# Fitting a nanobody to a PilZ domain

The binder covers a patch of strands and adjoining loops on a PilZ domain-containing protein from Nitrospirota. This surface mixes exposed backbone, aromatic and aliphatic side chains, and charges of both signs. Every structure and change in binding described here is computed, and none is measured.

Target sequence: MRLRNSPRKYVRYSASIQTDHGAGDGTLFDLSATGCRMQSNAALTPGSYLALHFEVPQAESPLAVEVSVVRWHKDNQFGIEFLRYAEGVRERVSDLIEGRETPVRSNQPVQTEPALDPVAA

Starting nanobody: QVQLQESGGGLVQAGGSLRLSCAASGYTSSINNMGWYRQAPGKEREFVAAITPNGRTFYADSVKGRFTISRDNAKNTVYLQMNSLKPEDTAVYYCAAAVVRGYYSYDVWGQGTQVTVSS

The predicted pose of the binder on its target:
């Protein structure tokens, strides 16, 4: 259902997560409109659901993804697909990916390198 | 392979109720979460509800308090009890299962069942 061909942006956003095993922390290393790659020591397995709040520089509050799913893991990195966004967050993530919310480089093209696609299965 | 078959859709008046069922078959031991999505004409498919193997549930805000997801693990079947239905609930409802293979998961989808809520 979800399109996997969205561009990806390299990031380094701090994140908090809520899992079946309690709260945890992680760092997002890339972001697309529908997912991210996250490093975390939390006990996550493929198919696990989690809530995810990530901090974007110069945003007034963290962006919330209320339901997301682990699509893959390798070591302590996880591919995450977003299933349900908090109100307004889908649009804000789209703006980030296209560079409209980048604080200092609004006219620079988004440089996306091939990254592990968190939804390739 | 996993196959999903939805049933229970139909036409109902606003305020009414329907119960959807989704039976999984095939390699069902690979199934983790199961859930429901819906797609109204001209809109993107959206998350409705999901349930984990341990019975933890998740709901879209628009359906909380009105819809209840449940699961019979022995039958590999998930149910969606839909109460207090509104015209805005009109959509094709799709069952989905998160299938786990080694270090990754992917969704398997049913063909969908139409729910139509008339005013």

Residues are numbered sequentially along each chain, without an antibody numbering scheme. Substitutions are always in the binder, and each trial is built on and compared with the template, the best design so far.

## Trial 1: D107S

D107S appears detrimental to predicted binding. In CDR3, D107 forms a salt bridge with target R71. Serine still hydrogen-bonds to that arginine, and binder A60 gains contact with target R84, but these apparently cannot replace the charge pairing. The template keeps D107.

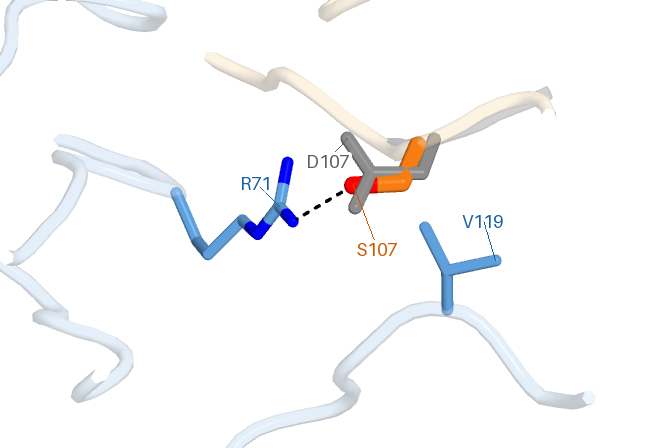
D107S beside target R71 and V119, with the old side chain gray, the new one orange and target residues blue. Only one of the repeated predictions is pictured each time, with dashes for its possible hydrogen bonds; the description keeps to bonds found in a majority of the models.

## Trial 2: S105Y

Carrying S105Y, the binder forms a predicted interaction far weaker than the template's. S105, in CDR3, rests against target P46 and hydrogen-bonds to the backbone of G47, V70 and R71. The variant cannot be placed reliably, plausibly because a ring is too large for this close fit. Serine stays.

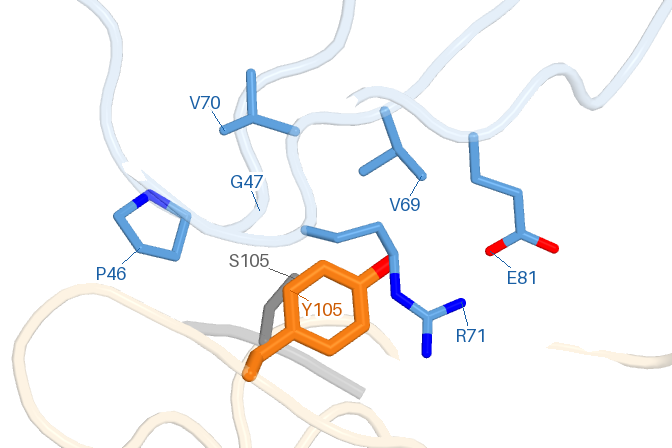
S105Y with target P46, G47, V70 and R71.

## Trial 3: Y59Q and S105T

With Y59Q and S105T, the design is expected to be a weaker binder than the template. Binder Y59 only grazes target R84, whereas S105 is closely engaged. Threonine's extra methyl may crowd that site, but the binding geometry is uncertain and neither substitution is isolated. Both are dropped.

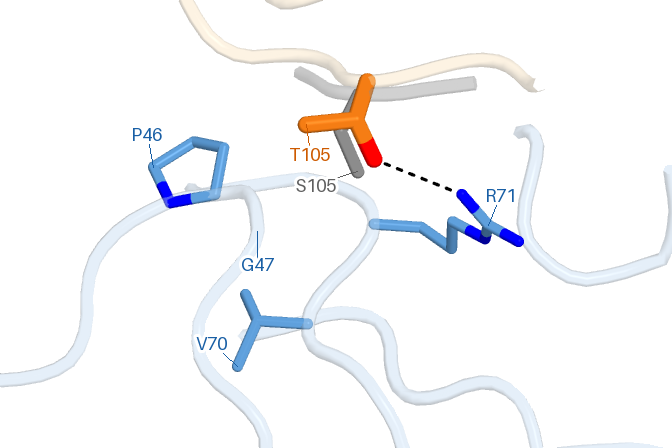
S105T with target P46, G47, V70 and R71.

## Trial 4: F58V and S105G

If F58V and S105G are tested together, they are predicted to come out far behind the template. Valine removes the CDR2 ring lying against target Y49 and V67, and glycine removes the serine hydroxyl. Either loss could matter, and no dependable complex emerges to distinguish them.

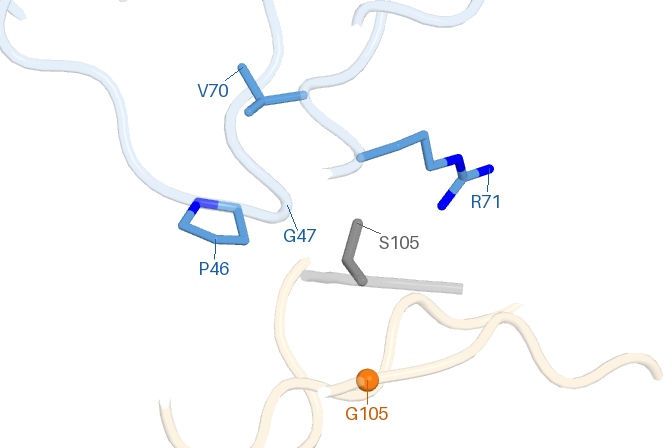
S105G laid onto the template's pose, near target P46, G47, V70 and R71.

## Trial 5: S105Q

S105Q appears severely detrimental to modelled binding. Glutamine can form hydrogen bonds, but probably reaches too far to reproduce serine's bonds to the target backbone. This remains an inference, since the variant's placement is unresolved. The starting design is still the template.

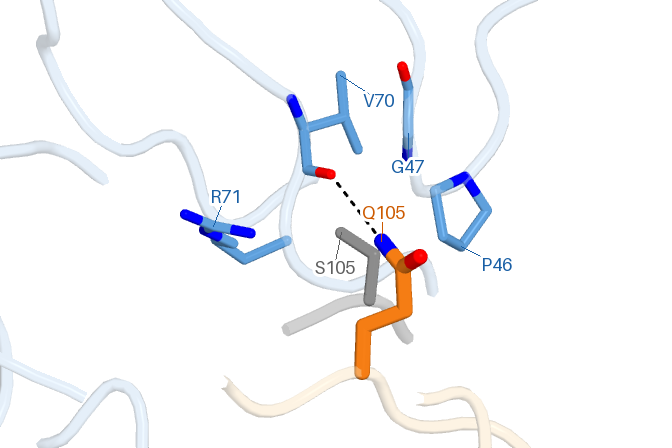
S105Q with target P46, G47, V70 and R71.

## Trial 6: F58W

Carrying F58W, the binder is predicted to interact more strongly than the template does. Tryptophan retains the packing against target Y49 and V67 and extends to L50. Binder F47 also meets target Y49, and binder A60 meets target R84, although R84 loses its salt bridge to binder D61. Broader nonpolar contact likely explains the gain, and F58W is carried forward.

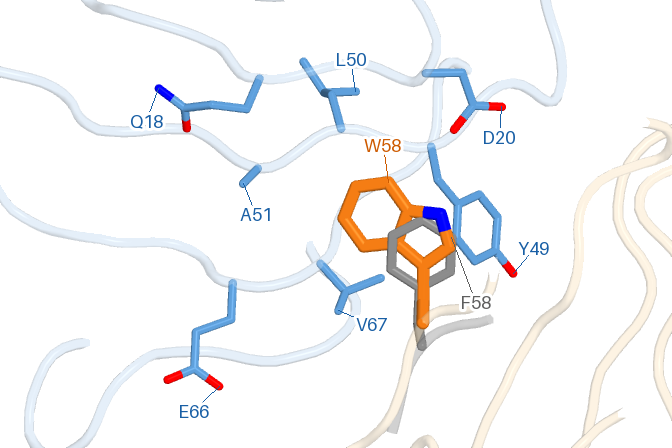
F58W with target Y49, L50 and V67.

## Trial 7: N32K

With N32K, the design is expected to bind about as well as the template. In CDR1, lysine preserves asparagine's hydrogen bond to the target P46 backbone and its contact with G47, and adds bonds to T45 and S48. Binder F47 loses contact with target Y49, which may offset these additions. The template keeps N32.

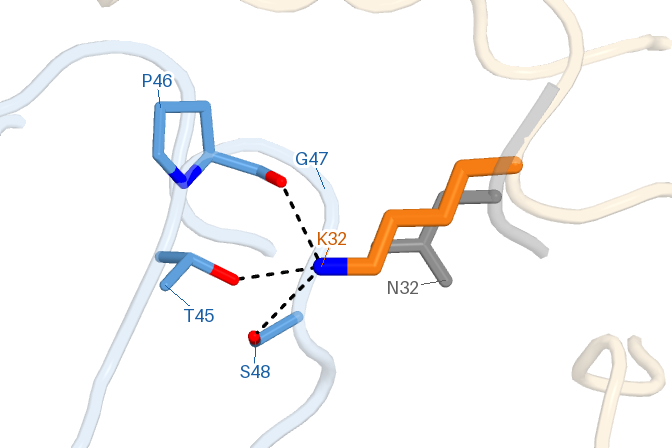
N32K with target T45, P46, G47 and S48.

## Trial 8: Y103R

If tested, Y103R is predicted to fall far behind the template. Binder Y103 lies against target H73, and their backbones share a hydrogen bond. The variant has no trustworthy placement, but added positive charge may be unwelcome near target R71. Tyrosine is retained.

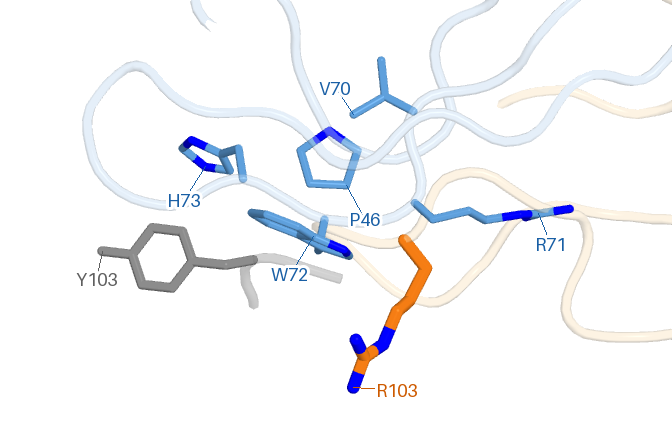
Y103R laid onto the template's pose, near target R71, W72 and H73.

## Trial 9: N33H and G102T

N33H with G102T appears detrimental to predicted binding. Histidine keeps asparagine's contacts with target G47 and Y49 and adds S48, while binder residue 102 only skims target P46 in either form. Elsewhere, binder N32 loses its packing with target G47, and binder R56 its bond to the target T19 backbone. These losses may outweigh the gain, and neither substitution is kept.

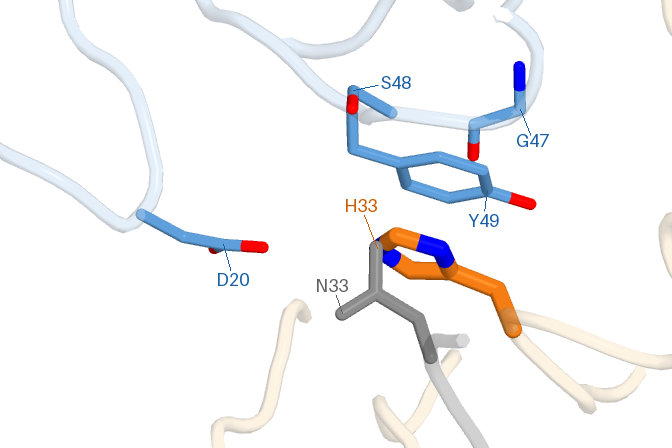
N33H with target G47, S48 and Y49.

## Trial 10: S105D and Y106V

Carrying S105D and Y106V, the binder forms a far weaker computed interaction than the template. Binder Y106 hardly reaches target R71, while aspartate at 105 would put negative charge near the target's backbone carbonyls. That mismatch is a plausible cause, but the geometry is uncertain and Y106V may contribute.

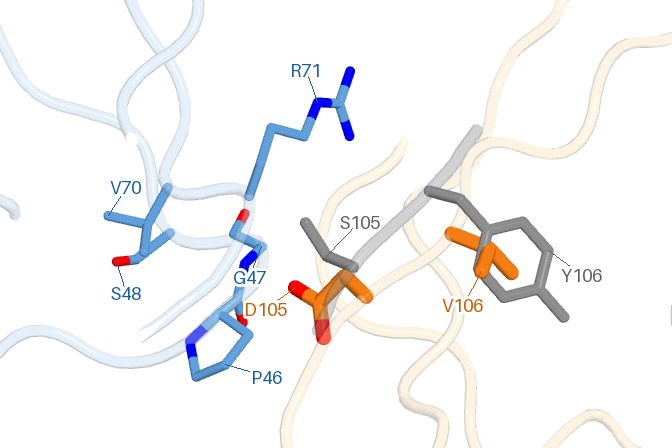
S105D and Y106V laid onto the template's pose, near target P46, G47, V70 and R71.

## Trial 11: Y104F

With Y104F, the design is predicted to be a far weaker binder than the template. Binder Y104 leans on target W72, and phenylalanine removes only its hydroxyl, yet no reliable complex results. The contacts do not explain so large an effect. Y104 stays.

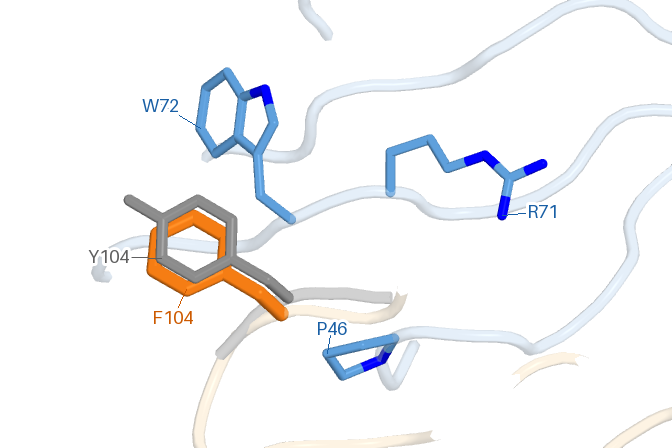
Y104F laid onto the template's pose, near target P46, R71 and W72.

## Trial 12: Y106E

If Y106E is tested, it is expected to trail the template. Glutamate might seem a natural partner for target R71, but like tyrosine it only brushes that residue, forming no salt bridge. The contacts leave the decline unexplained, and the template is unchanged.

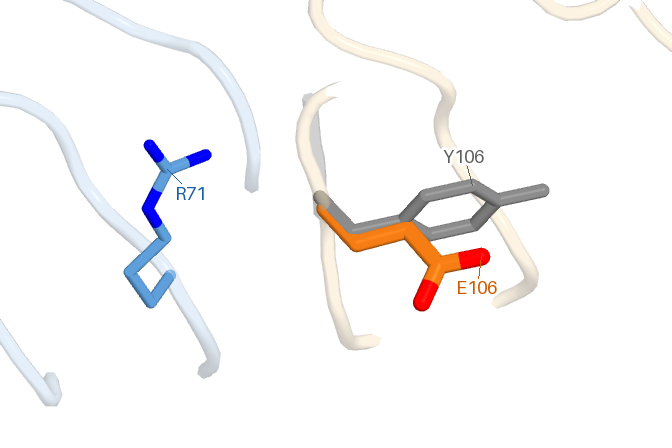
Y106E beside target R71.

## Trial 13: Y103G and Y104S

Together, Y103G and Y104S appear harmful to modelled binding. The backbone hydrogen bond to target H73 survives, but ring packing against H73 and W72 disappears, as does binder R56's bond to target T19. Reduced contact and a more flexible CDR3 could both contribute. The pair is set aside.

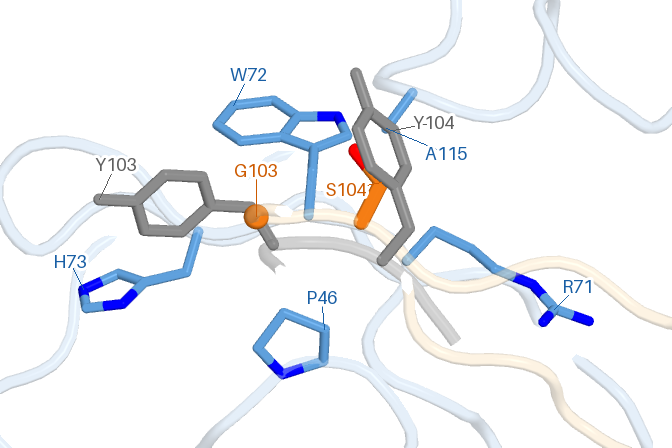
Y103G and Y104S with target P46, R71, W72 and H73.

## Trial 14: A98V

Carrying A98V, the binder forms a stronger predicted interaction than the template. At the base of CDR3, alanine grazes target G47, and valine adds only glancing contact with Y49 and R71. The binder shifts, however: its W58 now packs against and hydrogen-bonds to target D20, and its D61 meets target E66. Binder N32, F47 and R56 lose contacts with target G47, Y49 and T19, respectively. The benefit seems to come from this repositioning, and A98V joins the template.

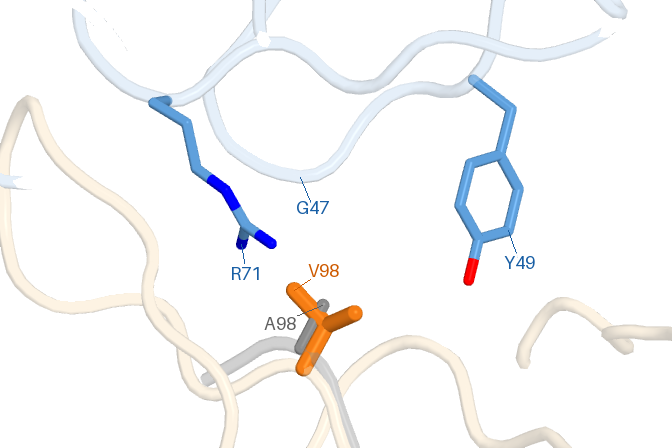
A98V with target G47, Y49 and R71.

## Trial 15: W58M and V100M

With W58M and V100M, the design is expected to bind far more weakly than the template. M58 still meets target Y49 and V67 but gives up T19, L50, A51 and D20, including the hydrogen bond. M100 loosens valine's contact with target P46. Salt bridges rearrange elsewhere, apparently without making up for the lost packing. Neither substitution is isolated, and neither is kept.

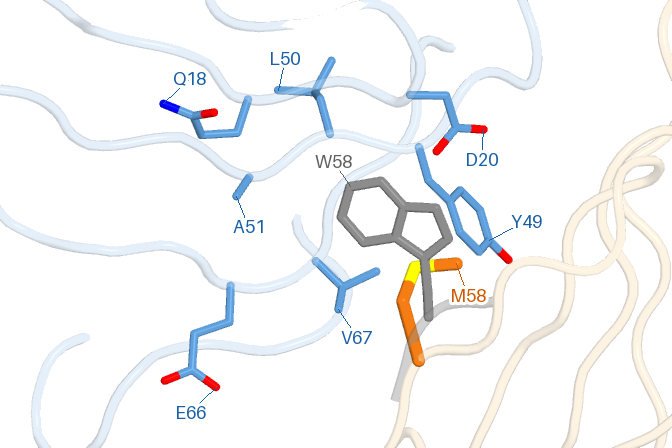
W58M with target D20, Y49, L50, A51 and V67.

## Trial 16: N32K and Y103D

If N32K and Y103D are tested together, they are predicted to come out ahead of the template. Binder N32 now only skims target G47; lysine settles against it and hydrogen-bonds to T45, S48 and the P46 backbone. Binder D103 keeps the backbone bond to target H73, and binder T52 gains contact with target Y49. N32K alone makes little difference in trial 7, but on a different template, so credit cannot be assigned. Both are carried forward.

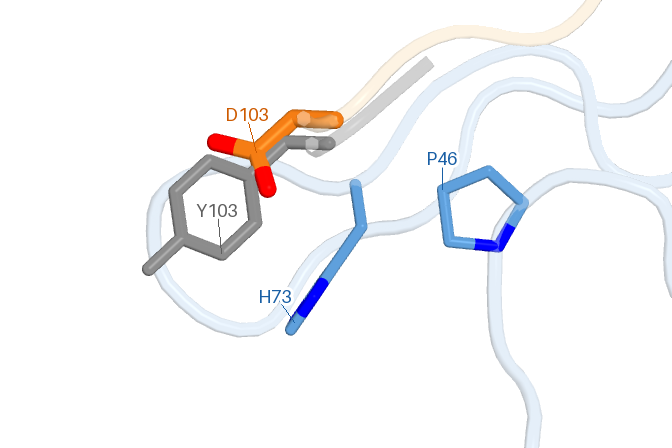
Y103D with target P46 and H73.

## Trial 17: W58Y and Y104I

W58Y with Y104I appears inconsequential for predicted binding. Tyrosine covers less of the target than tryptophan, but keeps the packing with Y49 and V67 and a hydrogen bond to D20, which may be enough. Isoleucine largely lets go of target W72, and target R84 swaps its salt bridge from binder E46 to D61. The template stands.

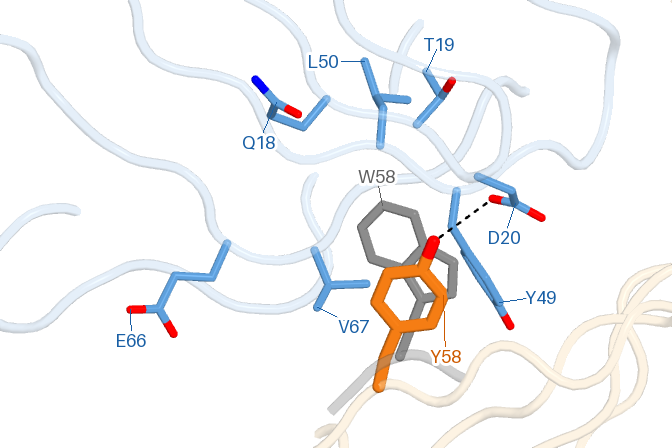
W58Y with target D20, Y49 and V67.

## Trial 18: R101V and D107Q

Carrying R101V and D107Q, the binder has a far weaker modelled interaction than the template. Binder R101 makes no lasting target contact, while glutamine at 107 removes the charge that pairs with target R71. That loss echoes trial 1, but the variant's placement is uncertain and R101V could affect the loop. Both are dropped.

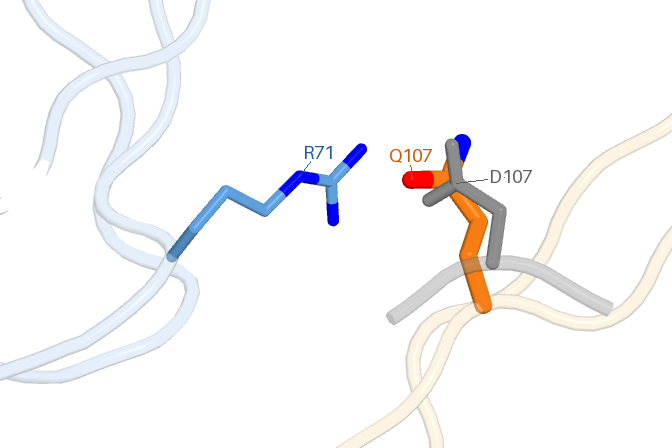
D107Q laid onto the template's pose, beside target R71.

## Trial 19: Y59M and V98Y

With Y59M and V98Y, the design is predicted to be a weaker binder than the template. Binder residue 59 stays at the fringe of target V67, while Y98 presses against target R71. Binder N33 gains a hydrogen bond to target Y49, and binder K32 loses its bond to target S48. The larger ring may disturb the fit, though Y59M could share responsibility. Neither is kept.

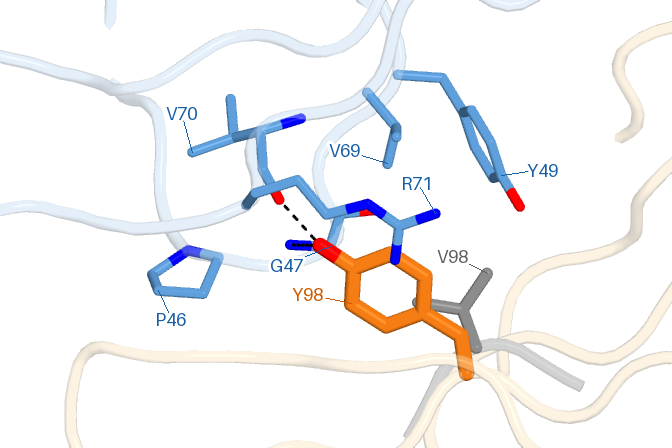
V98Y with target G47, Y49 and R71.

## What this target wants from a binder

The best design overall carries N32K, F58W, A98V and Y103D. It is predicted to bind far better than the start, with a confidently modelled interface.

Final sequence: QVQLQESGGGLVQAGGSLRLSCAASGYTSSIKNMGWYRQAPGKEREFVAAITPNGRTWYADSVKGRFTISRDNAKNTVYLQMNSLKPEDTAVYYCAAVVVRGDYSYDVWGQGTQVTVSS

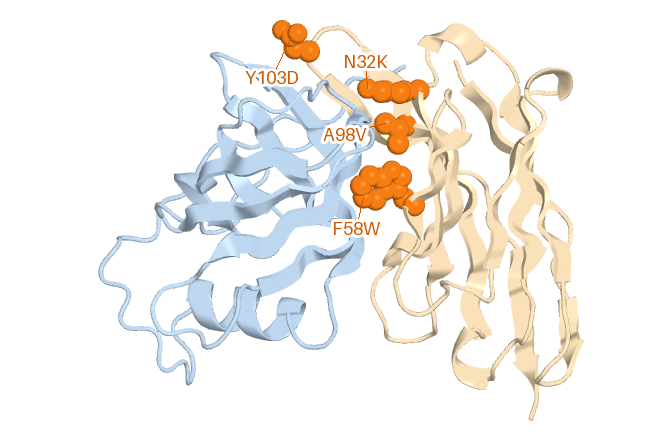
The final complex, with the target pale blue, the binder pale orange and side chains that differ from the start as orange spheres.

The predictions favor a CDR3 fitted closely to the target strand from V70 to H73. Binder position 105 suits serine, small and able to hydrogen-bond to backbone; every variant replacing it falls behind. Position 107 suits a negative charge facing target R71. At binder 103, aspartate is accommodated alongside K32, whereas arginine is best avoided. Tyrosine is the safest choice at 104 and 106, although I104 is tolerated together with Y58.

Over target Y49 and V67, the predictions favor an aromatic side chain at binder 58 that can also hydrogen-bond to target D20: tryptophan, or possibly tyrosine. Variants with valine or methionine there fare much worse, though each carries another substitution. Valine is favored at binder 98, seemingly for how it seats the whole nanobody, and lysine at 32 fits the target's T45 to S48 turn. Around this core, binder F47 covers target V67, L83 and R84, while binder E44 and E46 pair with target R90 and R84, although no trial tests those positions directly.